Designing a nanobody against a UVR domain-containing protein: side chains at a helical site

The target is a UVR domain-containing protein from Verrucomicrobiota, and the chain shown may be only one domain of it. The binder is a nanobody, a single antibody domain that reaches its target mainly through three loops, CDR1, CDR2 and CDR3. Structures and outcomes alike are computed, not measured: each effect on binding is inferred from how a structure prediction model rates the modelled interface.

Target sequence: MKSAYELAMERLQKGSPSVVLTAEQKAQLAEVDSSFNAKIAERKIFLSDQIKKAAASGKFDEVESLEKQLAADVRRLEEDCENKKENLRASWSTEN

Starting nanobody sequence: QVQLQESGGGLVQAGGSLRLSCAASGRTSELLRMGWFRQAPGTEREFVAAINLLIDATYYADSVKGRFTISIDKAKNTVYLQMNSLKPEDTAVYYCAATGEFGGIFSYDYWGQGTQVTVSS

Backbone model:
């Protein structure tokens, strides 16, 4: 279930020039979201395993580095997702 | 920005249990980690436990591993510290802490006012 922030941002993005998206257009945007959500989940799982091992061994400097890497990776993937969706929307306007 | 309020402290006999709560309010959506520290008179404040809010990974000081459990209720923005098998050396003021930046495992931007835990022998 999306957070209130994510729902608000989603409504803002629906303010594009197109009033109504086709079923195919909605499906294409959803596929992009699903692809990037899967990439984010994989990154979280991979880094979570490394972070938990480092913490159990008392290597808190390593935990710090891995936490910074996790935050940066998630932020980058979220940006890439939004960029890909924006490019997709732009391609529909060019076809008109 | 963020306000933290601890509760649940008190007096308990050795071997007993206590559950601390820390309710966060304000701009809580930006928080990345929450944790607990403690300080006994005449000692330095020491790390007890923390939880990474992105992945729910938990971190514990060696002195409390196996006895204490940190958890979170994200709907209530409340972190808990379940303290079992309490010892007199666990006696301290316990502080809740939170941060919106991963600067270091012991680096936190926001602090509560503390709650007293006293473990009698």
């Amino acid at each position: 279930m999306k957070s209130a922030y994510e729902l608000a941002m989603e409504r803002l993005q629906k303010g594009s020039p197109s009033v109504v998206l086709t079923a195919e257009q909605k499906a294409q945007l959803a596929e992009v979201d699903s692809s990037f959500n899967a990439k984010i989940a994989e990154r979280k799982i991979f880094l979570s395993d490394q972070i938990k091992k480092a913490a159990a061994s008392g290597k808190f400097d390593e935990v710090e580095s891995l936490e910074k890497q996790l935050a940066a990776d998630v932020r980058r993937l979220e940006e890439d997702c939004e960029n890909k969706k924006e490019n997709l929307r732009a391609s529909w306007s060019t076809e008109n | 920005q963020v306000q933290l309020q601890e509760s649940g402290g008190g007096l308990v006999q050795a071997g007993g249990s206590l559950r601390l709560s820390c309710a966060a309010s304000g701009r809580t959506s930006e928080l990345l980690r929450m944790g607990w520290f403690r300080q006994a008179p005449g000692t330095e404040r020491e790390f007890v436990a923390a939880i990474n809010l992105l992945i729910d990974a938990t971190y514990y000081a060696d002195s409390v591993k196996g006895r204490f459990t940190i958890s979170i209720d994200k709907a209530k923005n409340t972190v808990y510290l379940q303290m079992n098998s309490l010892k007199p050396e666990d006696t301290a003021v316990y502080y809740c802490a939170a941060t919106g930046e991963f600067g270091g495992i012991f680096s936190y931007d926001y602090w509560g006012q503390g709650t007293q835990v006293t473990v009698s022998s």

Residues are numbered sequentially along each chain, not by an antibody scheme. The site lies on helices of the target. It has a greasy part, with Ile51, Ala55, Phe60, Val63, Leu70, Ala71 and Val74, and a charged part, with Lys44, Lys52, Glu64, Glu67 and Lys68. In the starting model, the binder's Arg33 (CDR1) forms a salt bridge with target Glu67, and Asn52 and Tyr59 (CDR2) hydrogen-bond to the same residue. Binder Leu54 and Ile55 (CDR2) and Phe102 and Ile105 (CDR3) cover mostly nonpolar surface. This design is the first baseline.

1. The first mutant carries one CDR2 mutation, Tyr59His. Predicted affinity decreases sharply, and the baseline stays. Tyr59 lies against target Ile51, Ala55, Val63 and Glu67 and also hydrogen-bonds to Glu67. With histidine, the model no longer places the binder confidently. Histidine is smaller and more polar, so it probably covers the nonpolar part of this surface less well.

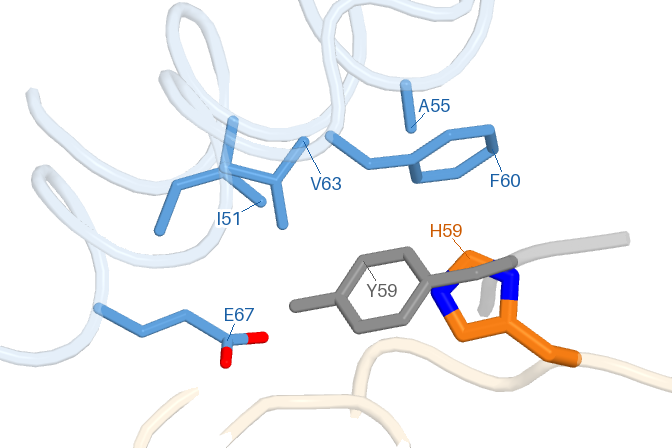
Tyr59His, with the old side chain in gray, the new one in orange and target residues Ile51, Ala55, Phe60, Val63 and Glu67 in blue. Only one of the repeated predictions is pictured each time, with dashes for its possible hydrogen bonds; the text counts only contacts that most of the models share.

2. The next mutant combines Leu54Ala, Ile55Leu and Tyr59Pro in CDR2 with Gly103Lys in CDR3. The predicted effect is strongly negative, and the baseline is kept. Leu54 covers target Leu70 and Ala71, Ile55 reaches Lys44, Ser48, Ile51 and Leu70, and Gly103 only grazes Glu64 and Lys68. No reliable pose remains to show the new contacts. Alanine and proline offer less nonpolar surface than leucine and tyrosine, which may contribute, but the four effects cannot be separated.

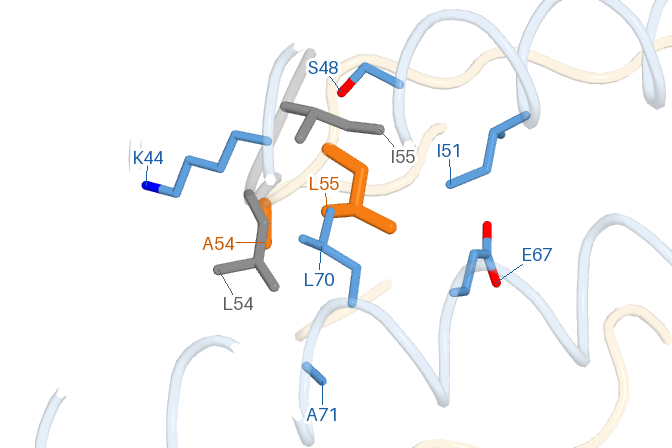
Ile55Leu and Leu54Ala, shown with target residues Lys44, Ser48, Ile51, Glu67, Leu70 and Ala71.

3. This mutant has a single CDR3 mutation, Ile105Phe. The modelled interaction gets stronger, and the mutant becomes the baseline. Isoleucine touches only target Phe60. Phenylalanine keeps that contact and adds Val63, while the backbone of residue 105 now hydrogen-bonds to Glu64. A larger, aromatic side chain likely suits this greasy patch better.

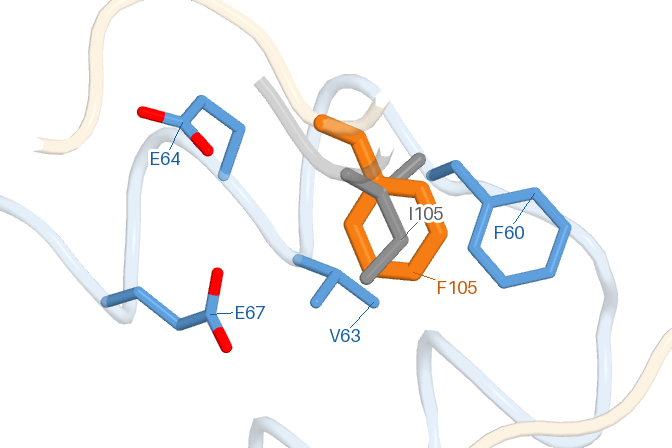
Ile105Phe, shown with target residues Phe60, Val63, Glu64 and Glu67.

4. Four mutations come together here: Arg33Glu in CDR1, Asn52Asp in CDR2, and Gly104Tyr and Phe106Met in CDR3. Predicted affinity falls by a large margin, so the mutant is dropped. In the baseline, Arg33 and Asn52 both engage target Glu67, the backbone of Gly104 hydrogen-bonds to Glu64, and Phe106 rests on Phe60. The mutant's pose is not trustworthy. Two new acids close to acidic Glu67 would be expected to repel it, though the loss cannot be assigned to them alone.

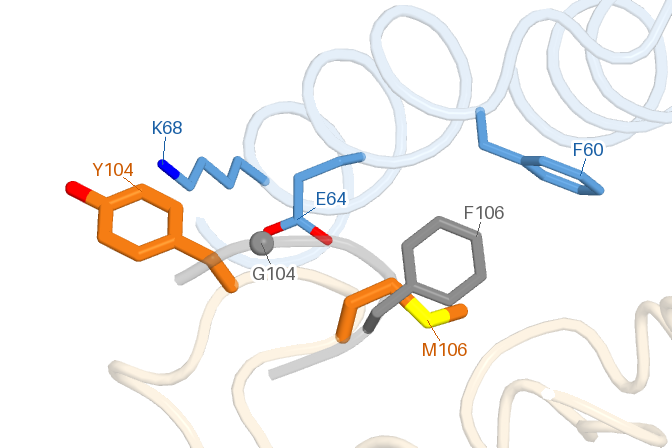
Gly104Tyr and Phe106Met, laid onto the earlier design's pose, with target residues Phe60, Glu64 and Lys68.

5. The mutations are Arg33Pro in CDR1 and Phe102Lys, Gly103Tyr and Phe105Asp in CDR3. The modelled interaction becomes much weaker, and the baseline is unchanged. Phe102 had covered target Glu67, Lys68 and Ala71, and Phe105 had covered Phe60 and Val63. The model gives no dependable replacement for either. Placing charged side chains where two aromatic ones sat on partly greasy surface is a plausible cause, but the loss of Arg33's positive charge is mixed in.

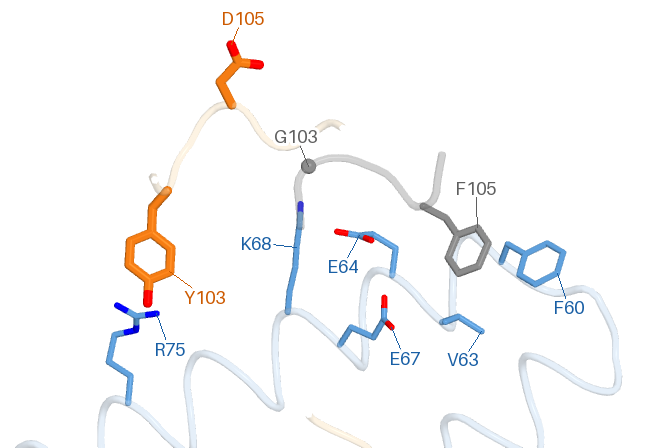
Gly103Tyr and Phe105Asp, laid onto the earlier design's pose, with target residues Phe60, Val63, Glu64, Glu67, Lys68 and Arg75.

6. One CDR2 mutation is made, Tyr59Gly. The predicted effect is negative and large, and the baseline remains. Glycine has no side chain, so it can supply neither tyrosine's contacts with target Ile51, Ala55, Val63 and Glu67 nor its side-chain hydrogen bonding. Confidence in the binding pose disappears with them. As the only change, this ties the predicted loss to position 59.

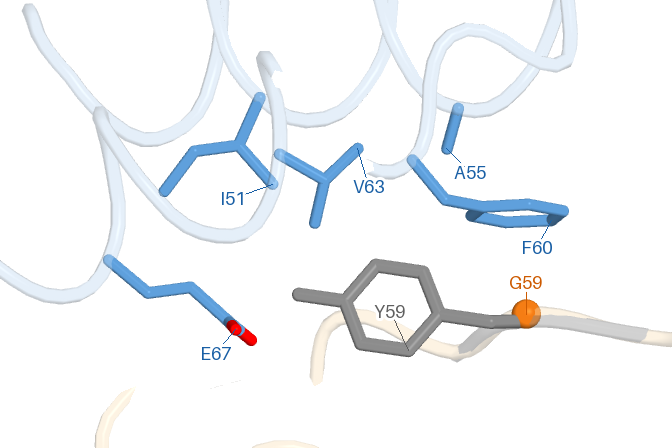
Tyr59Gly, laid onto the earlier design's pose, with target residues Ile51, Ala55, Phe60, Val63 and Glu67.

7. This mutant joins Arg33Gln (CDR1), Tyr59Ile (CDR2), and Phe102Leu and Gly104Phe (CDR3). Predicted affinity decreases greatly, and the baseline stands. Arg33, Tyr59 and Phe102 all meet target Glu67 in the baseline, and the mutant yields no settled interface. Glutamine lacks arginine's charge and isoleucine cannot hydrogen-bond through its side chain, so weaker engagement of Glu67 is a reasonable inference. The share of each mutation stays unknown.

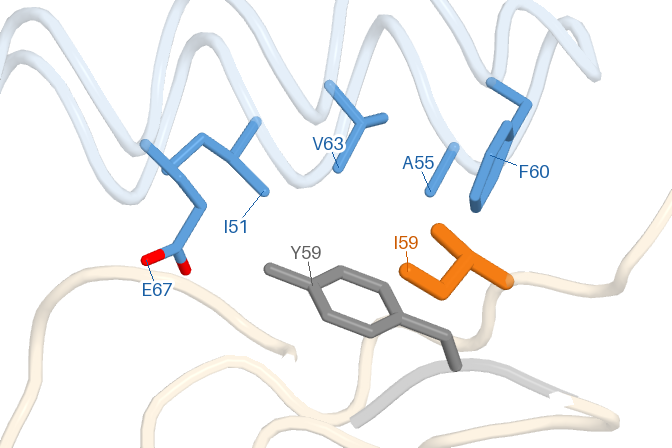
Tyr59Ile, shown with target residues Ile51, Ala55, Phe60, Val63 and Glu67.

8. Here Leu32Phe in CDR1 accompanies Asn52Phe, Leu54Val and Ile55Tyr in CDR2. The modelled interaction weakens severely, and the mutant is set aside. Leu32 had only a slight contact with target Ala71, whereas Asn52 hydrogen-bonded to Glu67, Leu54 lay on Leu70, and Ile55 covered Lys44, Ser48, Ile51 and Leu70. The new contacts cannot be read with confidence. Phenylalanine's side chain cannot replace asparagine's hydrogen bond, which may be one part of the loss.

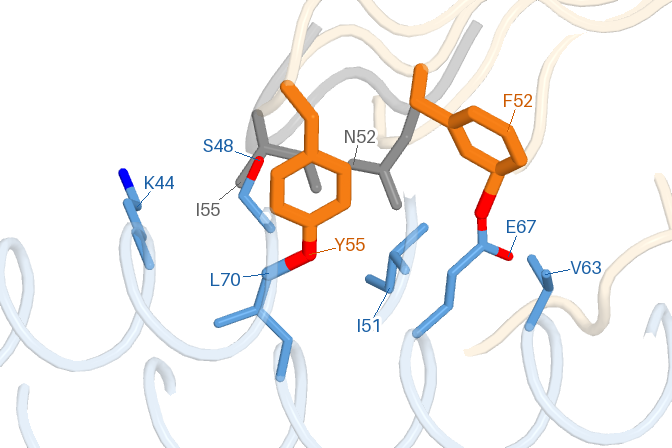
Ile55Tyr and Asn52Phe, shown with target residues Lys44, Ser48, Ile51, Val63, Glu67 and Leu70.

9. The set is Leu32Phe in CDR1, Tyr59Asp in CDR2, and Gly103Pro and Phe106Leu in CDR3. The predicted effect is heavily negative, leaving the baseline in place. Tyr59 again loses its well-defined role beside target Glu67, and the interface as a whole is no longer resolved. An aspartate near that glutamate brings together two negative charges, a likely handicap, although three other mutations are present.

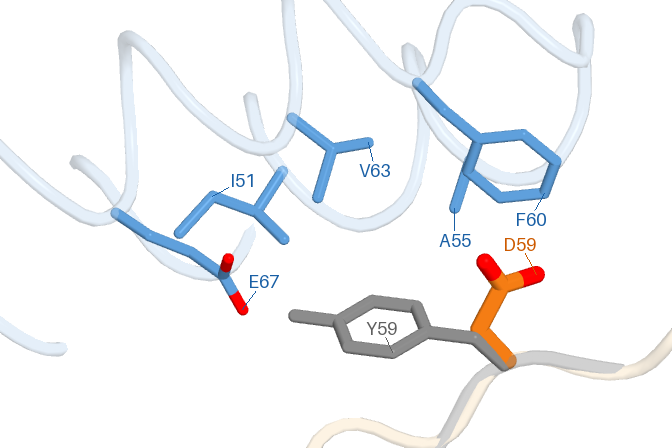
Tyr59Asp, laid onto the earlier design's pose, with target residues Ile51, Ala55, Phe60, Val63 and Glu67.

10. Leu32Val and Arg33His in CDR1 are combined with Phe102Thr and Phe106Trp in CDR3. Predicted affinity drops steeply, and the baseline does not change. Arg33 had paired with target Glu67, and Phe102 had covered Glu67, Lys68 and Ala71. Neither contact can be traced in the mutant's uncertain pose. Threonine is much smaller than phenylalanine and probably leaves surface uncovered, but the mutations cannot be judged one by one.

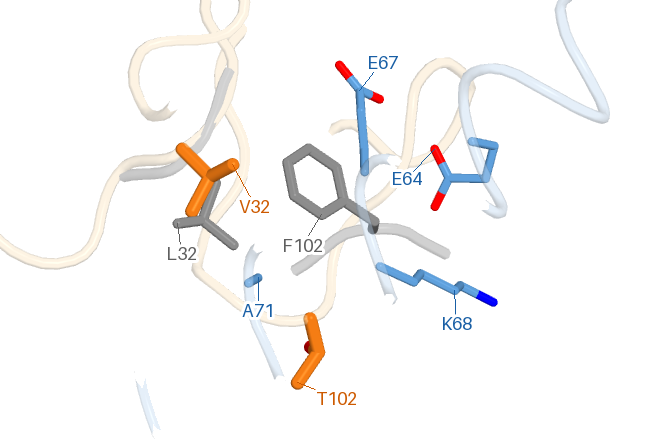
Phe102Thr and Leu32Val, laid onto the earlier design's pose, with target residues Glu64, Glu67, Lys68 and Ala71.

11. A single CDR2 mutation, Leu54Met, defines this mutant. Predicted affinity increases, and it becomes the baseline. Leucine touches target Leu70 alone, while methionine touches Leu70, Ala71 and Val74. Its longer, still nonpolar side chain probably lets it cover more of this greasy strip.

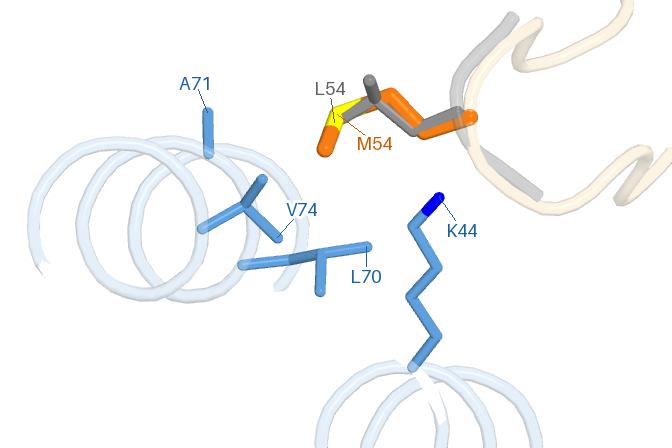
Leu54Met, shown with target residues Lys44, Leu70, Ala71 and Val74.

12. Four mutations are made: Arg33Lys (CDR1), Ala57Val (CDR2), and Gly104Ser and Phe106Tyr (CDR3). The predicted effect is positive, and all four pass into the new baseline. Lys33 keeps the salt bridge with target Glu67, Val57 still lies on Lys52, and Ser104 lightly touches Glu64 and Lys68. Tyr106, however, has less contact with Phe60 than Phe106 did. The contacts do not clearly explain the gain, and no single mutation can be credited.

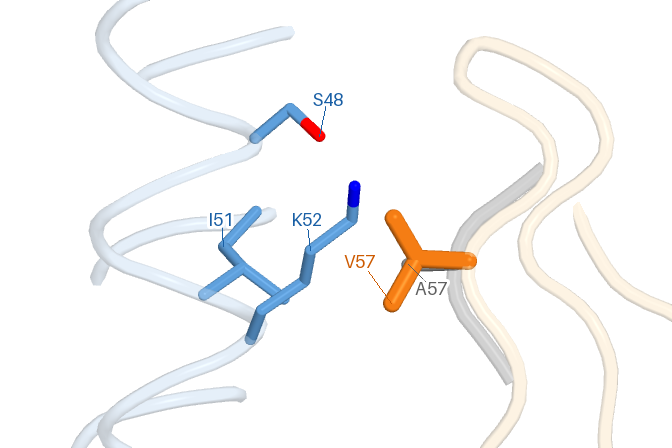
Ala57Val, shown with target residues Ser48, Ile51 and Lys52.

13. This mutant carries Lys33Pro in CDR1, Ile55Leu and Tyr59Trp in CDR2, and Tyr106Leu in CDR3. The modelled interaction gets far weaker, so the baseline holds. Lys33 and Tyr59 both engage target Glu67 beforehand, and afterwards no firm pose is left. Proline cannot supply lysine's positive charge, a probable cost beside a glutamate. Tryptophan is also aromatic, but its own effect is hidden among the others.

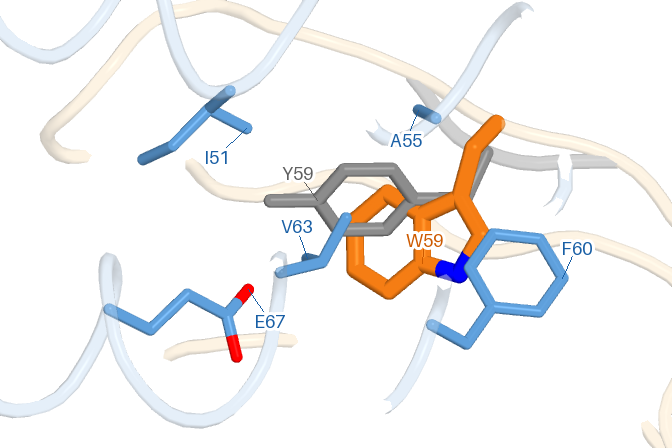
Tyr59Trp, laid onto the earlier design's pose, with target residues Ile51, Ala55, Phe60, Val63 and Glu67.

14. One CDR3 mutation is tested, Phe102Glu. Predicted affinity decreases, though less drastically than in a collapse of the interface, and the baseline is retained. Glu102 still meets target Lys68 and Ala71 but loses Glu67, as expected if like charges repel. Elsewhere, binder Met54 gains Lys44 and Tyr59 gains Phe60, while framework residue Phe47 loses Phe60.

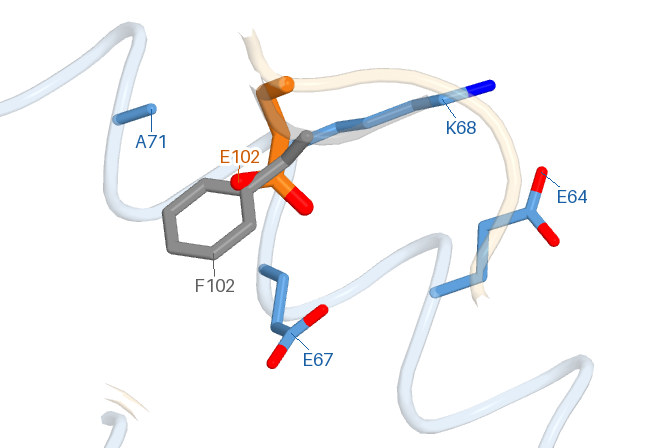
Phe102Glu, shown with target residues Glu64, Glu67, Lys68 and Ala71.

15. Tyr59Phe in CDR2 is joined by Phe102Ala, Gly103Ala and Ser104Leu in CDR3. The predicted effect is strongly negative, and the baseline persists. Phe59 keeps target Ile51, Ala55 and Val63 but loses Glu67 and its hydrogen bond, consistent with the missing hydroxyl. Ala102 retains only Lys68, and Phe47 loses Phe60. A new hydrogen bond from the backbone of Ala103 to Lys68 and a Met54 contact with Lys44 do not compensate. The individual costs remain unresolved.

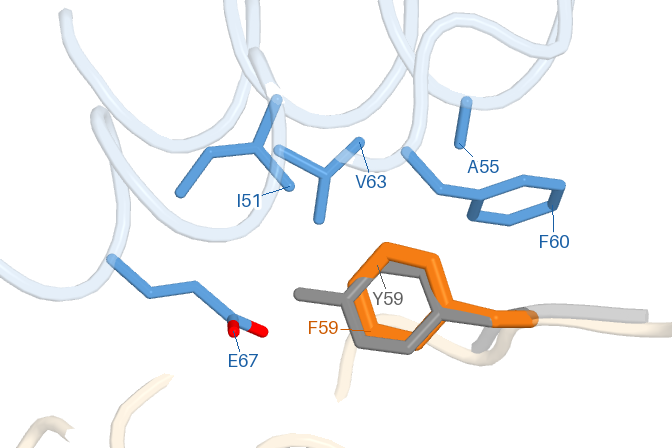
Tyr59Phe, shown with target residues Ile51, Ala55, Phe60, Val63 and Glu67.

16. The mutation is Tyr59Asp in CDR2, now on its own. Predicted affinity decreases markedly, and the baseline stays. The broad contact and hydrogen bond made by Tyr59 give way to an unreliable pose. Aspartate is small and negatively charged, a poor expected match for greasy surface beside target Glu67.

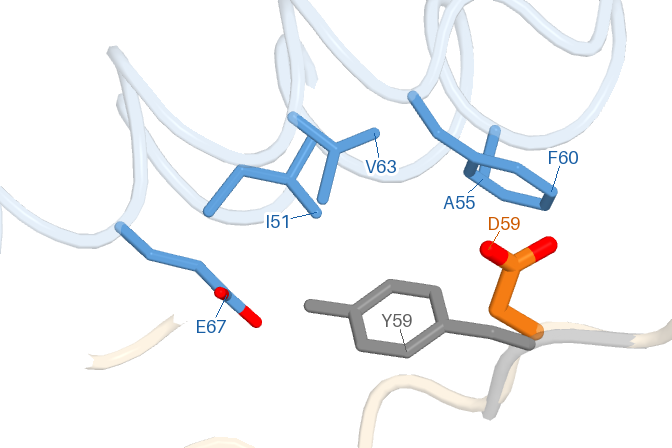
Tyr59Asp, laid onto the earlier design's pose, with target residues Ile51, Ala55, Phe60, Val63 and Glu67.

17. A lone CDR3 mutation, Gly103Ser, makes this mutant. The modelled interaction becomes much weaker, and the baseline is not replaced. Gly103 lightly touches target Glu64 and Lys68, and Ser103 touches only Lys68. So small a change in contact does not account for so large a predicted loss.

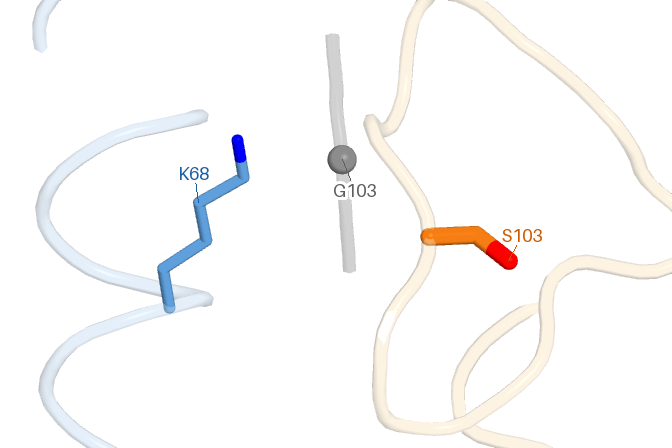
Gly103Ser, shown with target residue Lys68.

The best design overall is therefore the mutant from paragraph 12, which carries Ile105Phe, Leu54Met, Arg33Lys, Ala57Val, Gly104Ser and Phe106Tyr. Its predicted affinity is far above that of the starting design, and its modelled interface is confident.

Final nanobody sequence: QVQLQESGGGLVQAGGSLRLSCAASGRTSELLKMGWFRQAPGTEREFVAAINLMIDVTYYADSVKGRFTISIDKAKNTVYLQMNSLKPEDTAVYYCAATGEFGSFYSYDYWGQGTQVTVSS

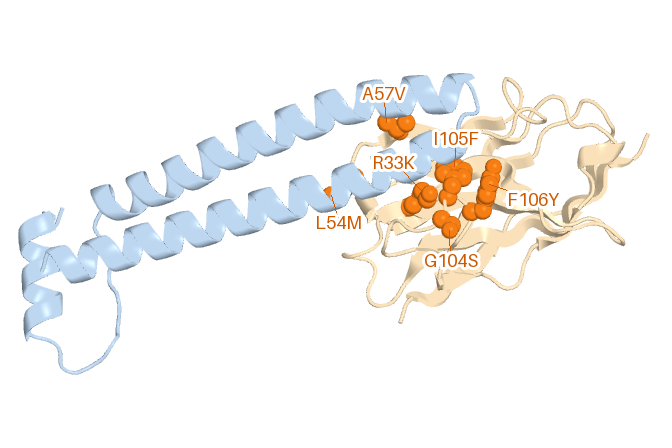
The whole final complex, with the target in pale blue, the binder in pale orange and the side chains that differ from the start as orange spheres.

What does this target want from a binder? The predictions favor tyrosine at position 59 most clearly: histidine, glycine and aspartate each fail alone, and every combination that replaces it fails too. The side chain needs to cover Ile51, Ala55 and Val63 while hydrogen-bonding to Glu67. At position 33 they favor a positive charge facing Glu67. Arginine and lysine both keep the salt bridge, whereas glutamate, proline, glutamine and histidine appear only in failed combinations. Asparagine at 52 supports the same glutamate, though its replacements were never isolated.

For the greasy surface, phenylalanine at 105 is favored over isoleucine, and methionine at 54 over leucine. Phenylalanine at 102 suits the mixed patch of Glu67, Lys68 and Ala71, and glutamate there is predicted to be worse. Isoleucine at 55 is best kept, with the caution that its alternatives were tried only in groups. Glycine at 103 also looks worth keeping, since even serine is costly, for reasons the contacts do not reveal. Valine at 57, serine at 104 and tyrosine at 106 are acceptable together, but their separate values are unknown. Above all, the predictions advise against adding acidic side chains near Glu67 or giving up the aromatic cover at 59 and 102.